# Designing a minibinder against ribonuclease VapC

A phenylalanine, set among leucines and alanines with arginines nearby, marks the largely helical site targeted here on the bacterial ribonuclease VapC. The starting binder, 63 residues long, faced this site with helices 1 and 3. All structures and outcomes described below were predicted by computation, and none was measured in an assay.

Target sequence: MRAIDTNVVVRFLTGDDPVQAQASRAVIAAGDIFIATTVLLETEWVLRSGYGFEASRIGAAMRALAGLAGVTVEEPMVLARALDWHEAGMDFADALHLSKTTGCEVFLTFDRRLAKAAEALAPIKVESP

Starting binder: SLTEFTIKIIAMYINGLPEDDGFEKWVKENEDLIEELANNTDDPFKKASYEMFLEVFEEAKKR

Predicted complex (target, then binder):
């Protein structure tokens, strides 16, 4: 398997550098691609903060990327849960953090917005320390 | 290939539907297949890809 970094994913999706976009799309189309969870986290931030894309558009693009033939994501079920919560309004980084802890007793945070969102959406107990 | 087309659809979805007269023919030829694929997969990511195709197809029909 061949791992790709955030810039390859961003060029593939946005096409803002035509030469690099073509190269990125060709690499992904050849298959045997691995995408780490940390790359997907960075990709969401870049698309939202750097390109101003709306959350629903970013989420749909990431779901479709994860579903491509020849693409393997590091933690597919972690990603799937995180994308569901993100679609329901949770910040993507928070959703990923919370999704990775489903085997834990409790998630401790000072972030009251996260705790409120998790109460409505996630099965894990979320508390203040 | 289907993979190369899927890649193009994802890029169109993020950036907006391009003006491409040949795309309408592909939509008509493949819409039923894509609906069948969307209905017959348990993989949530593949399902999302096929549903994205269908959204792009519906937008293309409106022009």
């Amino acid at each position: 398997m061949r791992a790709i970094d955030t810039n390859v994913v961003v060029r593939f999706l946005t096409g803002d550098d035509p030469v690099q976009a073509q190269a990125s799309r060709a690499v992904i189309a050849a298959g045997d691609i691995f995408i780490a969870t940390t790359v997907l986290l960075e990709t969401e931030w870049v698309l939202r903060s750097g390109y101003g894309f709306e959350a629903s558009r970013i989420g749909a693009a990431m779901r479709a990327l994860a579903g491509l033939a020849g693409v393997t994501v590091e933690e597919p079920m972690v990603l799937a849960r995180a994308l569901d919560w993100h679609e329901a309004g949770m910040d993507f980084a928070d959703a990923l953090h919370l999704s990775k802890t489903t085997g834990c007793e409790v998630f401790l945070t000072f972030d009251r917005r996260l705790a409120k969102a998790a109460e409505a959406l996630a099965p894990i107990k979320v508390e203040s320390p | 290939s289907l993979t190369e087309f899927t890649i193009k659809i994802i890029a169109m979805y993020i950036n907006g539907l391009p003006e491409d007269d040949g795309f309408e023919k592909w939509v008509k030829e493949n819409e039923d297949l894509i609906e069948e694929l969307a209905n017959n997969t348990d993989d949530p990511f593949k399902k999302a890809s096929y549903e994205m195709f269908l959204e792009v197809f519906e937008e293309a029909k409106k022009r």

A script chose the binder mutations, and each candidate was built from and compared with the incumbent, the best design so far.

## 1. Thr6 to Lys and Ser49 to Ala

Mutating Thr6 to Lys and Ser49 to Ala was predicted to impair binding. Thr6, on helix 1, had rested against target Leu68, while Ser49, on helix 3, had hydrogen-bonded to the backbone of target Ala64. The candidate could not be placed reliably, leaving the cause unclear.

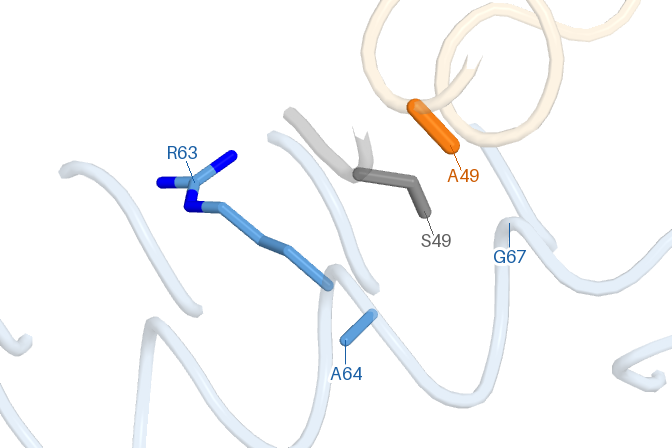
Ser49 to Ala near target Arg63, Ala64 and Gly67, with the old side chain gray, the new one orange and target residues blue. In every panel, a dashed line is a polar contact in that particular model; the text goes by what most predictions agree on, which may be fewer bonds.

## 2. Ser49 to Ala

Ser49 to Ala alone left predicted affinity essentially unchanged, and the starting design remained the incumbent. Alanine lost the hydrogen bond but still touched target Ala64. This suggested that the earlier setback came from Lys6, whose charge would sit beside the nonpolar target Leu68.

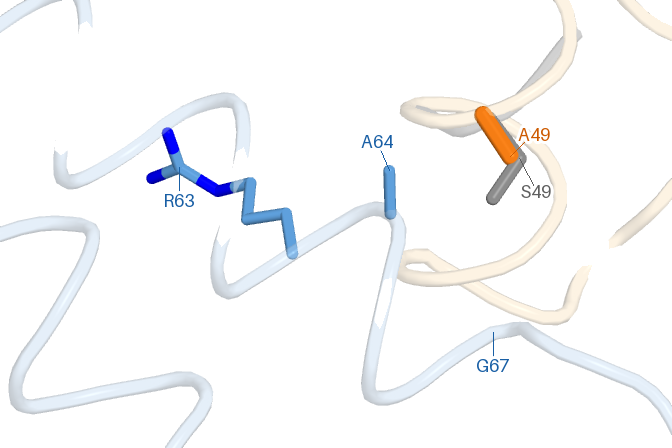
Ser49 to Ala beside target Arg63, Ala64 and Gly67.

## 3. Ile7 to Val and Ile14 to Val

With Ile7 to Val and Ile14 to Val, the modelled interface deteriorated. On helix 1, Ile7 had contacted target Phe12, Arg25, Ile28, Ala29 and Leu68, and Ile14 had met target Leu13, Phe53 and Arg57. Removing a carbon from each probably loosened the fit, although no dependable arrangement emerged to show it.

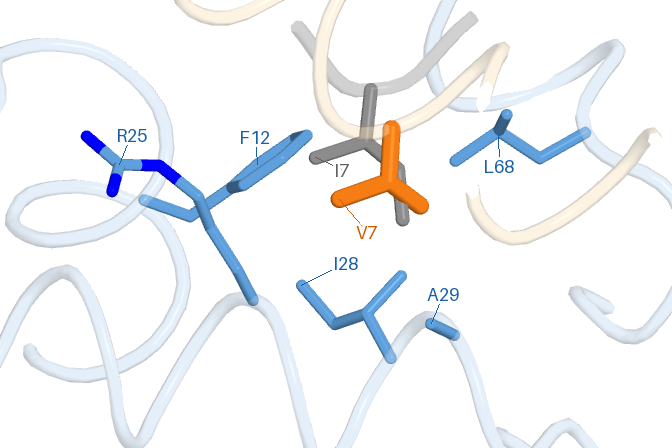
Ile7 to Val among target Phe12, Arg25, Ile28, Ala29 and Leu68.

## 4. Phe45 to Ile and Ala48 to Ser

Predicted affinity increased with Phe45 to Ile and Ala48 to Ser, and both helix 3 mutations were carried forward. Ile45 kept the ring's contacts with target Ala66, Pro76, Leu79 and Ala80 but not Arg63. Ser48 hydrogen-bonded to that arginine, which alanine had merely touched. A hydroxyl plausibly suited this charged neighbor, but neither mutation was tested alone.

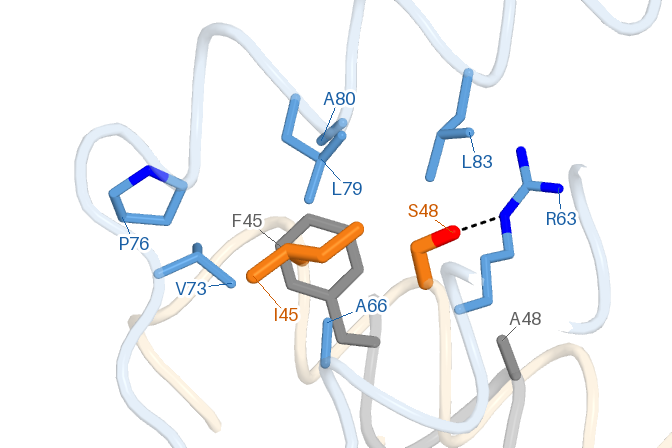
Phe45 to Ile and Ala48 to Ser with target Arg63, Ala66, Pro76, Leu79 and Ala80.

## 5. Thr6 to Ile, Ile45 to Tyr, Met52 to Trp and Phe53 to Ile

The candidate combining Thr6 to Ile, Ile45 to Tyr, Met52 to Trp and Phe53 to Ile was inferior by the score. Binder Thr6, Met52 and Phe53 had all converged on target Ala64, while Ile45 occupied the patch around target Leu79. The large rings at 45 and 52 may have crowded the interface, but the model was too uncertain to tell.

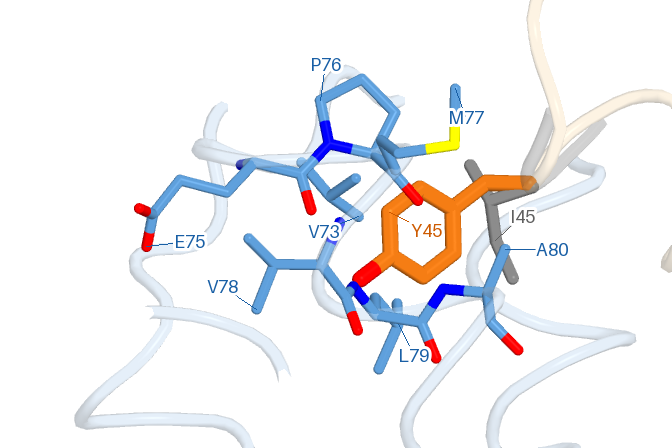
Ile45 to Tyr, laid onto the earlier design's pose, near target Pro76, Leu79 and Ala80.

## 6. Thr3 to Lys, Ala11 to Ile, Tyr13 to Leu and Glu51 to Lys

Together, Thr3 to Lys, Ala11 to Ile, Tyr13 to Leu and Glu51 to Lys were predicted to stabilize the complex, giving a new incumbent. Where Thr3 had only grazed the surface, the longer Lys3 hydrogen-bonded to the backbone of target Ala29. Ile11 reached target Arg25, whereas alanine had lacked a steady partner. Binder Leu13 kept the tyrosine's contact with target Ala60 and added Ala61. Position 51 stayed off the interface, so a closer fit along helix 1 was a plausible, shared explanation.

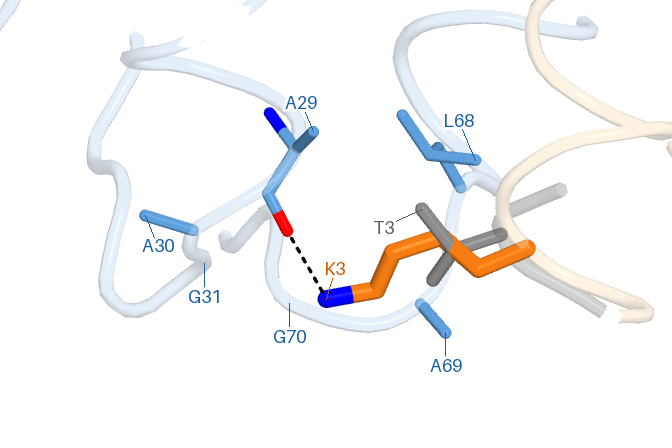
Thr3 to Lys near target Ala29, Leu68 and Ala69.

## 7. Ser49 to Ala

Repeated on the new incumbent, Ser49 to Ala decreased predicted affinity. Both side chains only brushed target Arg63, Ala64 and Gly67, so the contacts offered no explanation. The same mutation had been neutral earlier, suggesting that its effect depended on the surrounding sequence.

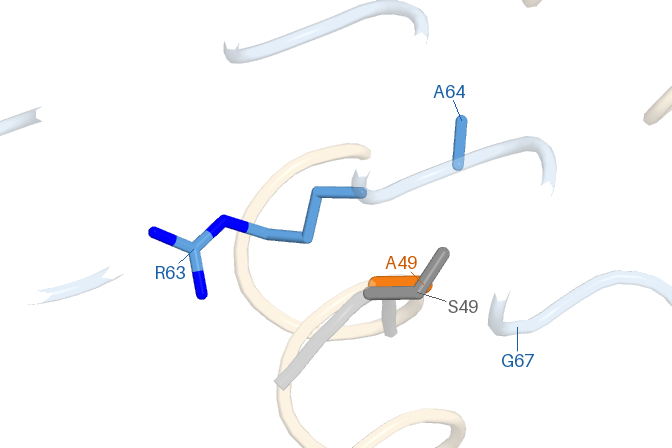
Ser49 to Ala with target Arg63, Ala64 and Gly67.

## 8. Ile10 to Trp

Ile10 to Trp was predicted to destabilize the complex severely. The isoleucine had projected from helix 1 into a hydrophobic cluster of target Phe12, Ala64, Leu65 and Leu68. The candidate had no reliable binding geometry, probably because the indole was too large for that space.

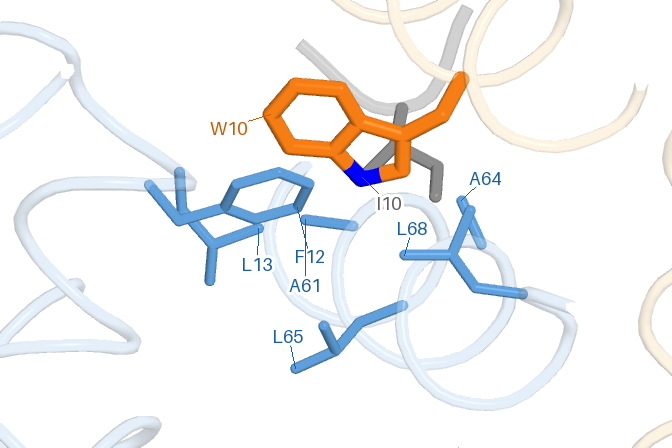
Ile10 to Trp among target Phe12, Ala64, Leu65 and Leu68.

## 9. Leu13 to Asp and Met52 to Ile

After the binder mutations Leu13 to Asp and Met52 to Ile, the modelled interface deteriorated sharply. The leucine had covered target Ala60 and Ala61, and the methionine had lain across target Ala60, Arg63 and Ala64. Burying a carboxylate against alanines would be costly, but with the binder's placement uncertain, a contribution from the branched Ile52 could not be excluded.

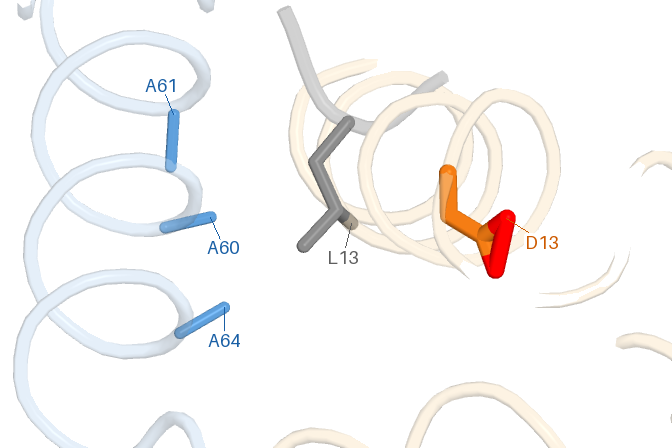
Leu13 to Asp, overlaid on the earlier design's pose, beside target Ala60, Ala61 and Ala64.

## 10. Ile10 to Leu

Ile10 to Leu proved far inferior by the score. Isoleucine's fit against target Phe12, Ala64, Leu65 and Leu68 gave way to a complex that could not be modelled with confidence. The two residues are isomers that branch at different carbons, so shape appeared to matter here as well as size.

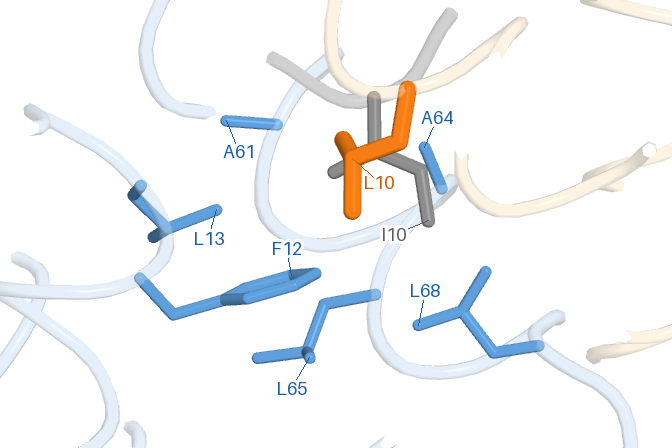
Ile10 to Leu among target Phe12, Ala64, Leu65 and Leu68.

## 11. Leu13 to Lys

Changing binder Leu13 to Lys greatly decreased predicted affinity. The leucine had faced target Ala60 and Ala61, whose methyl groups cannot compensate for a buried charge. Although the lysine's contacts were unresolved, this result and the earlier aspartate suggested that neither charge suited the position.

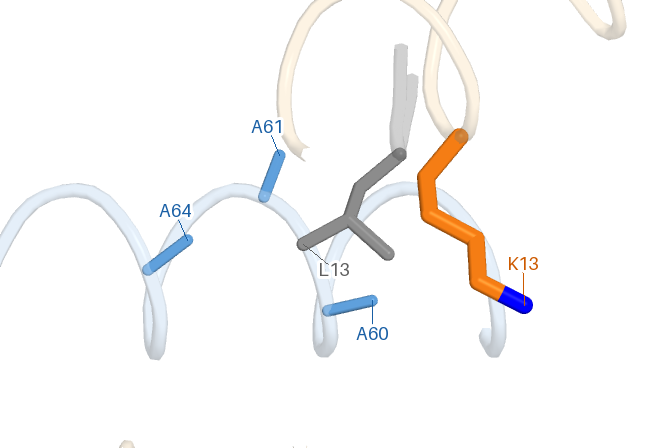
Leu13 to Lys beside target Ala60, Ala61 and Ala64.

## 12. Ile14 to Val

On its own, Ile14 to Val was predicted to impair binding. Valine retained the backbone hydrogen bond to target Arg57 and still met target Leu13 and Phe53, but no longer nestled against Arg57, Ile58 or Ala61. Isoleucine's extra carbon apparently helped fill this pocket.

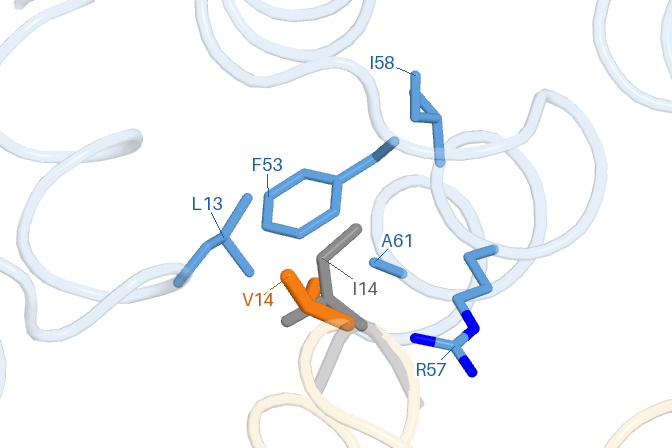
Ile14 to Val among target Leu13, Phe53, Arg57, Ile58 and Ala61.

## 13. Trp26 to Glu

Trp26 to Glu was far superior by the score and became part of the incumbent. Neither residue at this helix 2 position contacted the target steadily. Binder Lys46 gained a hydrogen bond to the backbone of target Leu68, but that hardly explained so large a change. An indirect effect on the binder's fold or surface charge was possible.

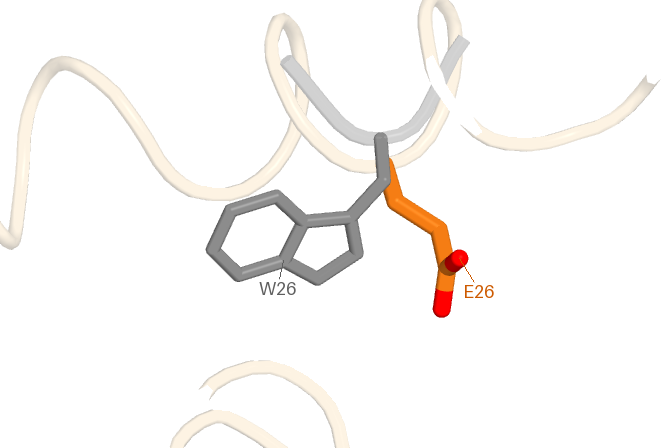
Trp26 to Glu, with no target residue close enough to be drawn.

## 14. Ile45 to Leu and Met52 to Val

Pairing Ile45 to Leu with Met52 to Val was predicted to destabilize the complex. Leu45 kept the same partners, whereas the shorter Val52 lost target Ala60 and Ala64 and retained only Arg63. Some helix 1 contacts also disappeared, though binder Ser49 gained a hydrogen bond. Reduced reach at 52 was the likelier cause, but it was not isolated.

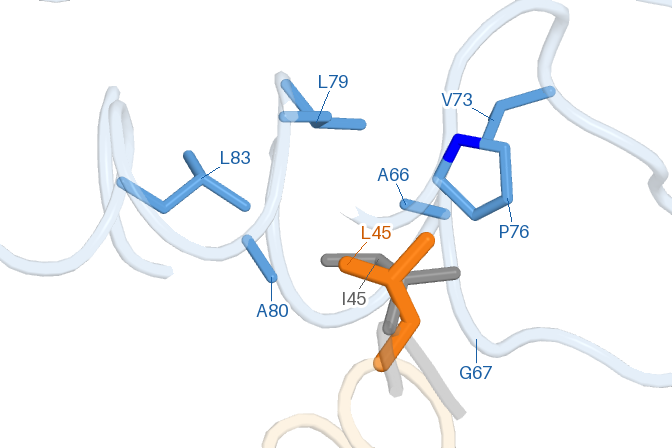
Ile45 to Leu with target Ala66, Pro76, Leu79 and Ala80.

## 15. Thr6 to Met and Leu33 to Glu

With Thr6 to Met and Leu33 to Glu, the modelled interface improved, and both were kept. Met6 contacted target Leu68 as threonine had, offering it a more hydrophobic partner. Position 33, on helix 2, had no steady target contact before or after. Binder Lys46 and Ser49 gained hydrogen bonds to the backbones of target Ala66 and Arg63, respectively. Either mutation could have been responsible.

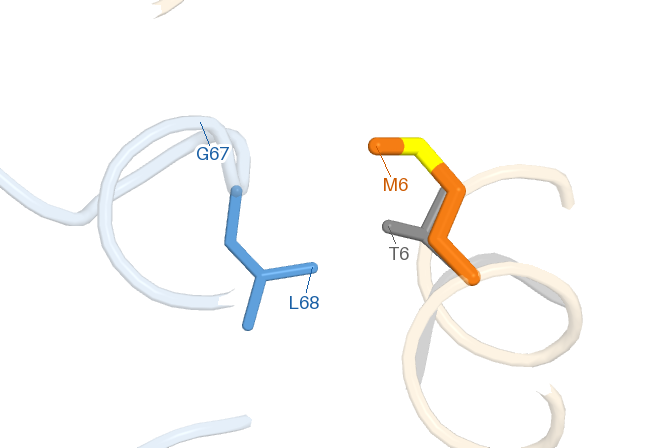
Thr6 to Met beside target Gly67 and Leu68.

## 16. Lys3 to Arg, Ile11 to Ala, Met12 to Glu and Ile14 to Ala

The combination of Lys3 to Arg, Ile11 to Ala, Met12 to Glu and Ile14 to Ala decreased predicted affinity steeply. Arg3 added a hydrogen bond to the backbone of target Ile28, and position 12 remained outside the interface. However, Ala11 only skimmed target Arg25, and Ala14 lost isoleucine's packing against target Leu13, Arg57, Ile58 and Ala61. The two truncations probably outweighed the added bond.

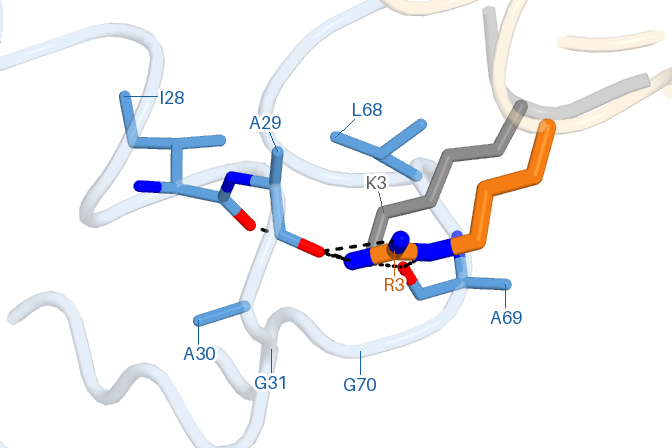
Lys3 to Arg near target Ile28, Ala29 and Ala69.

## The final design

Candidate 15 was the best overall and was far superior to the start by the score. It carried Thr3 to Lys, Thr6 to Met, Ala11 to Ile, Tyr13 to Leu, Trp26 to Glu, Leu33 to Glu, Phe45 to Ile and Ala48 to Ser, and its interface was predicted with confidence.

Final binder: SLKEFMIKIIIMLINGLPEDDGFEKEVKENEDEIEELANNTDDPIKKSSYKMFLEVFEEAKKR

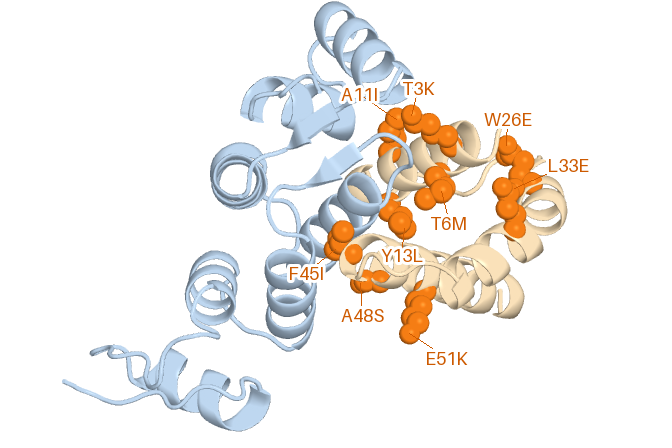
The final complex, with the target pale blue, the binder pale orange and side chains that differ from the start as orange spheres.

## What this target wants from a binder

The predictions favored a closely fitted aliphatic face on helix 1: isoleucines at 7 and 10 against target Phe12 and Leu68, and another at 14 between target Leu13, Phe53 and Ile58. Binder Lys3, Met6, Ile11 and Leu13 bordered this core, although each arrived alongside other mutations.

On helix 3, the favored design placed Ile45 against target Pro76 and Leu79 and stretched Met52 across target Ala60 and Ala64. Binder Lys46 and Ser49 hydrogen-bonded to the target backbone, and Ser48 to target Arg63. Away from the interface, glutamate was strongly preferred to tryptophan at 26.

The predictions argued against tryptophan or even leucine at 10, shorter side chains at 14, charge at 13 and, less certainly, lysine at 6 or a shorter residue at 52.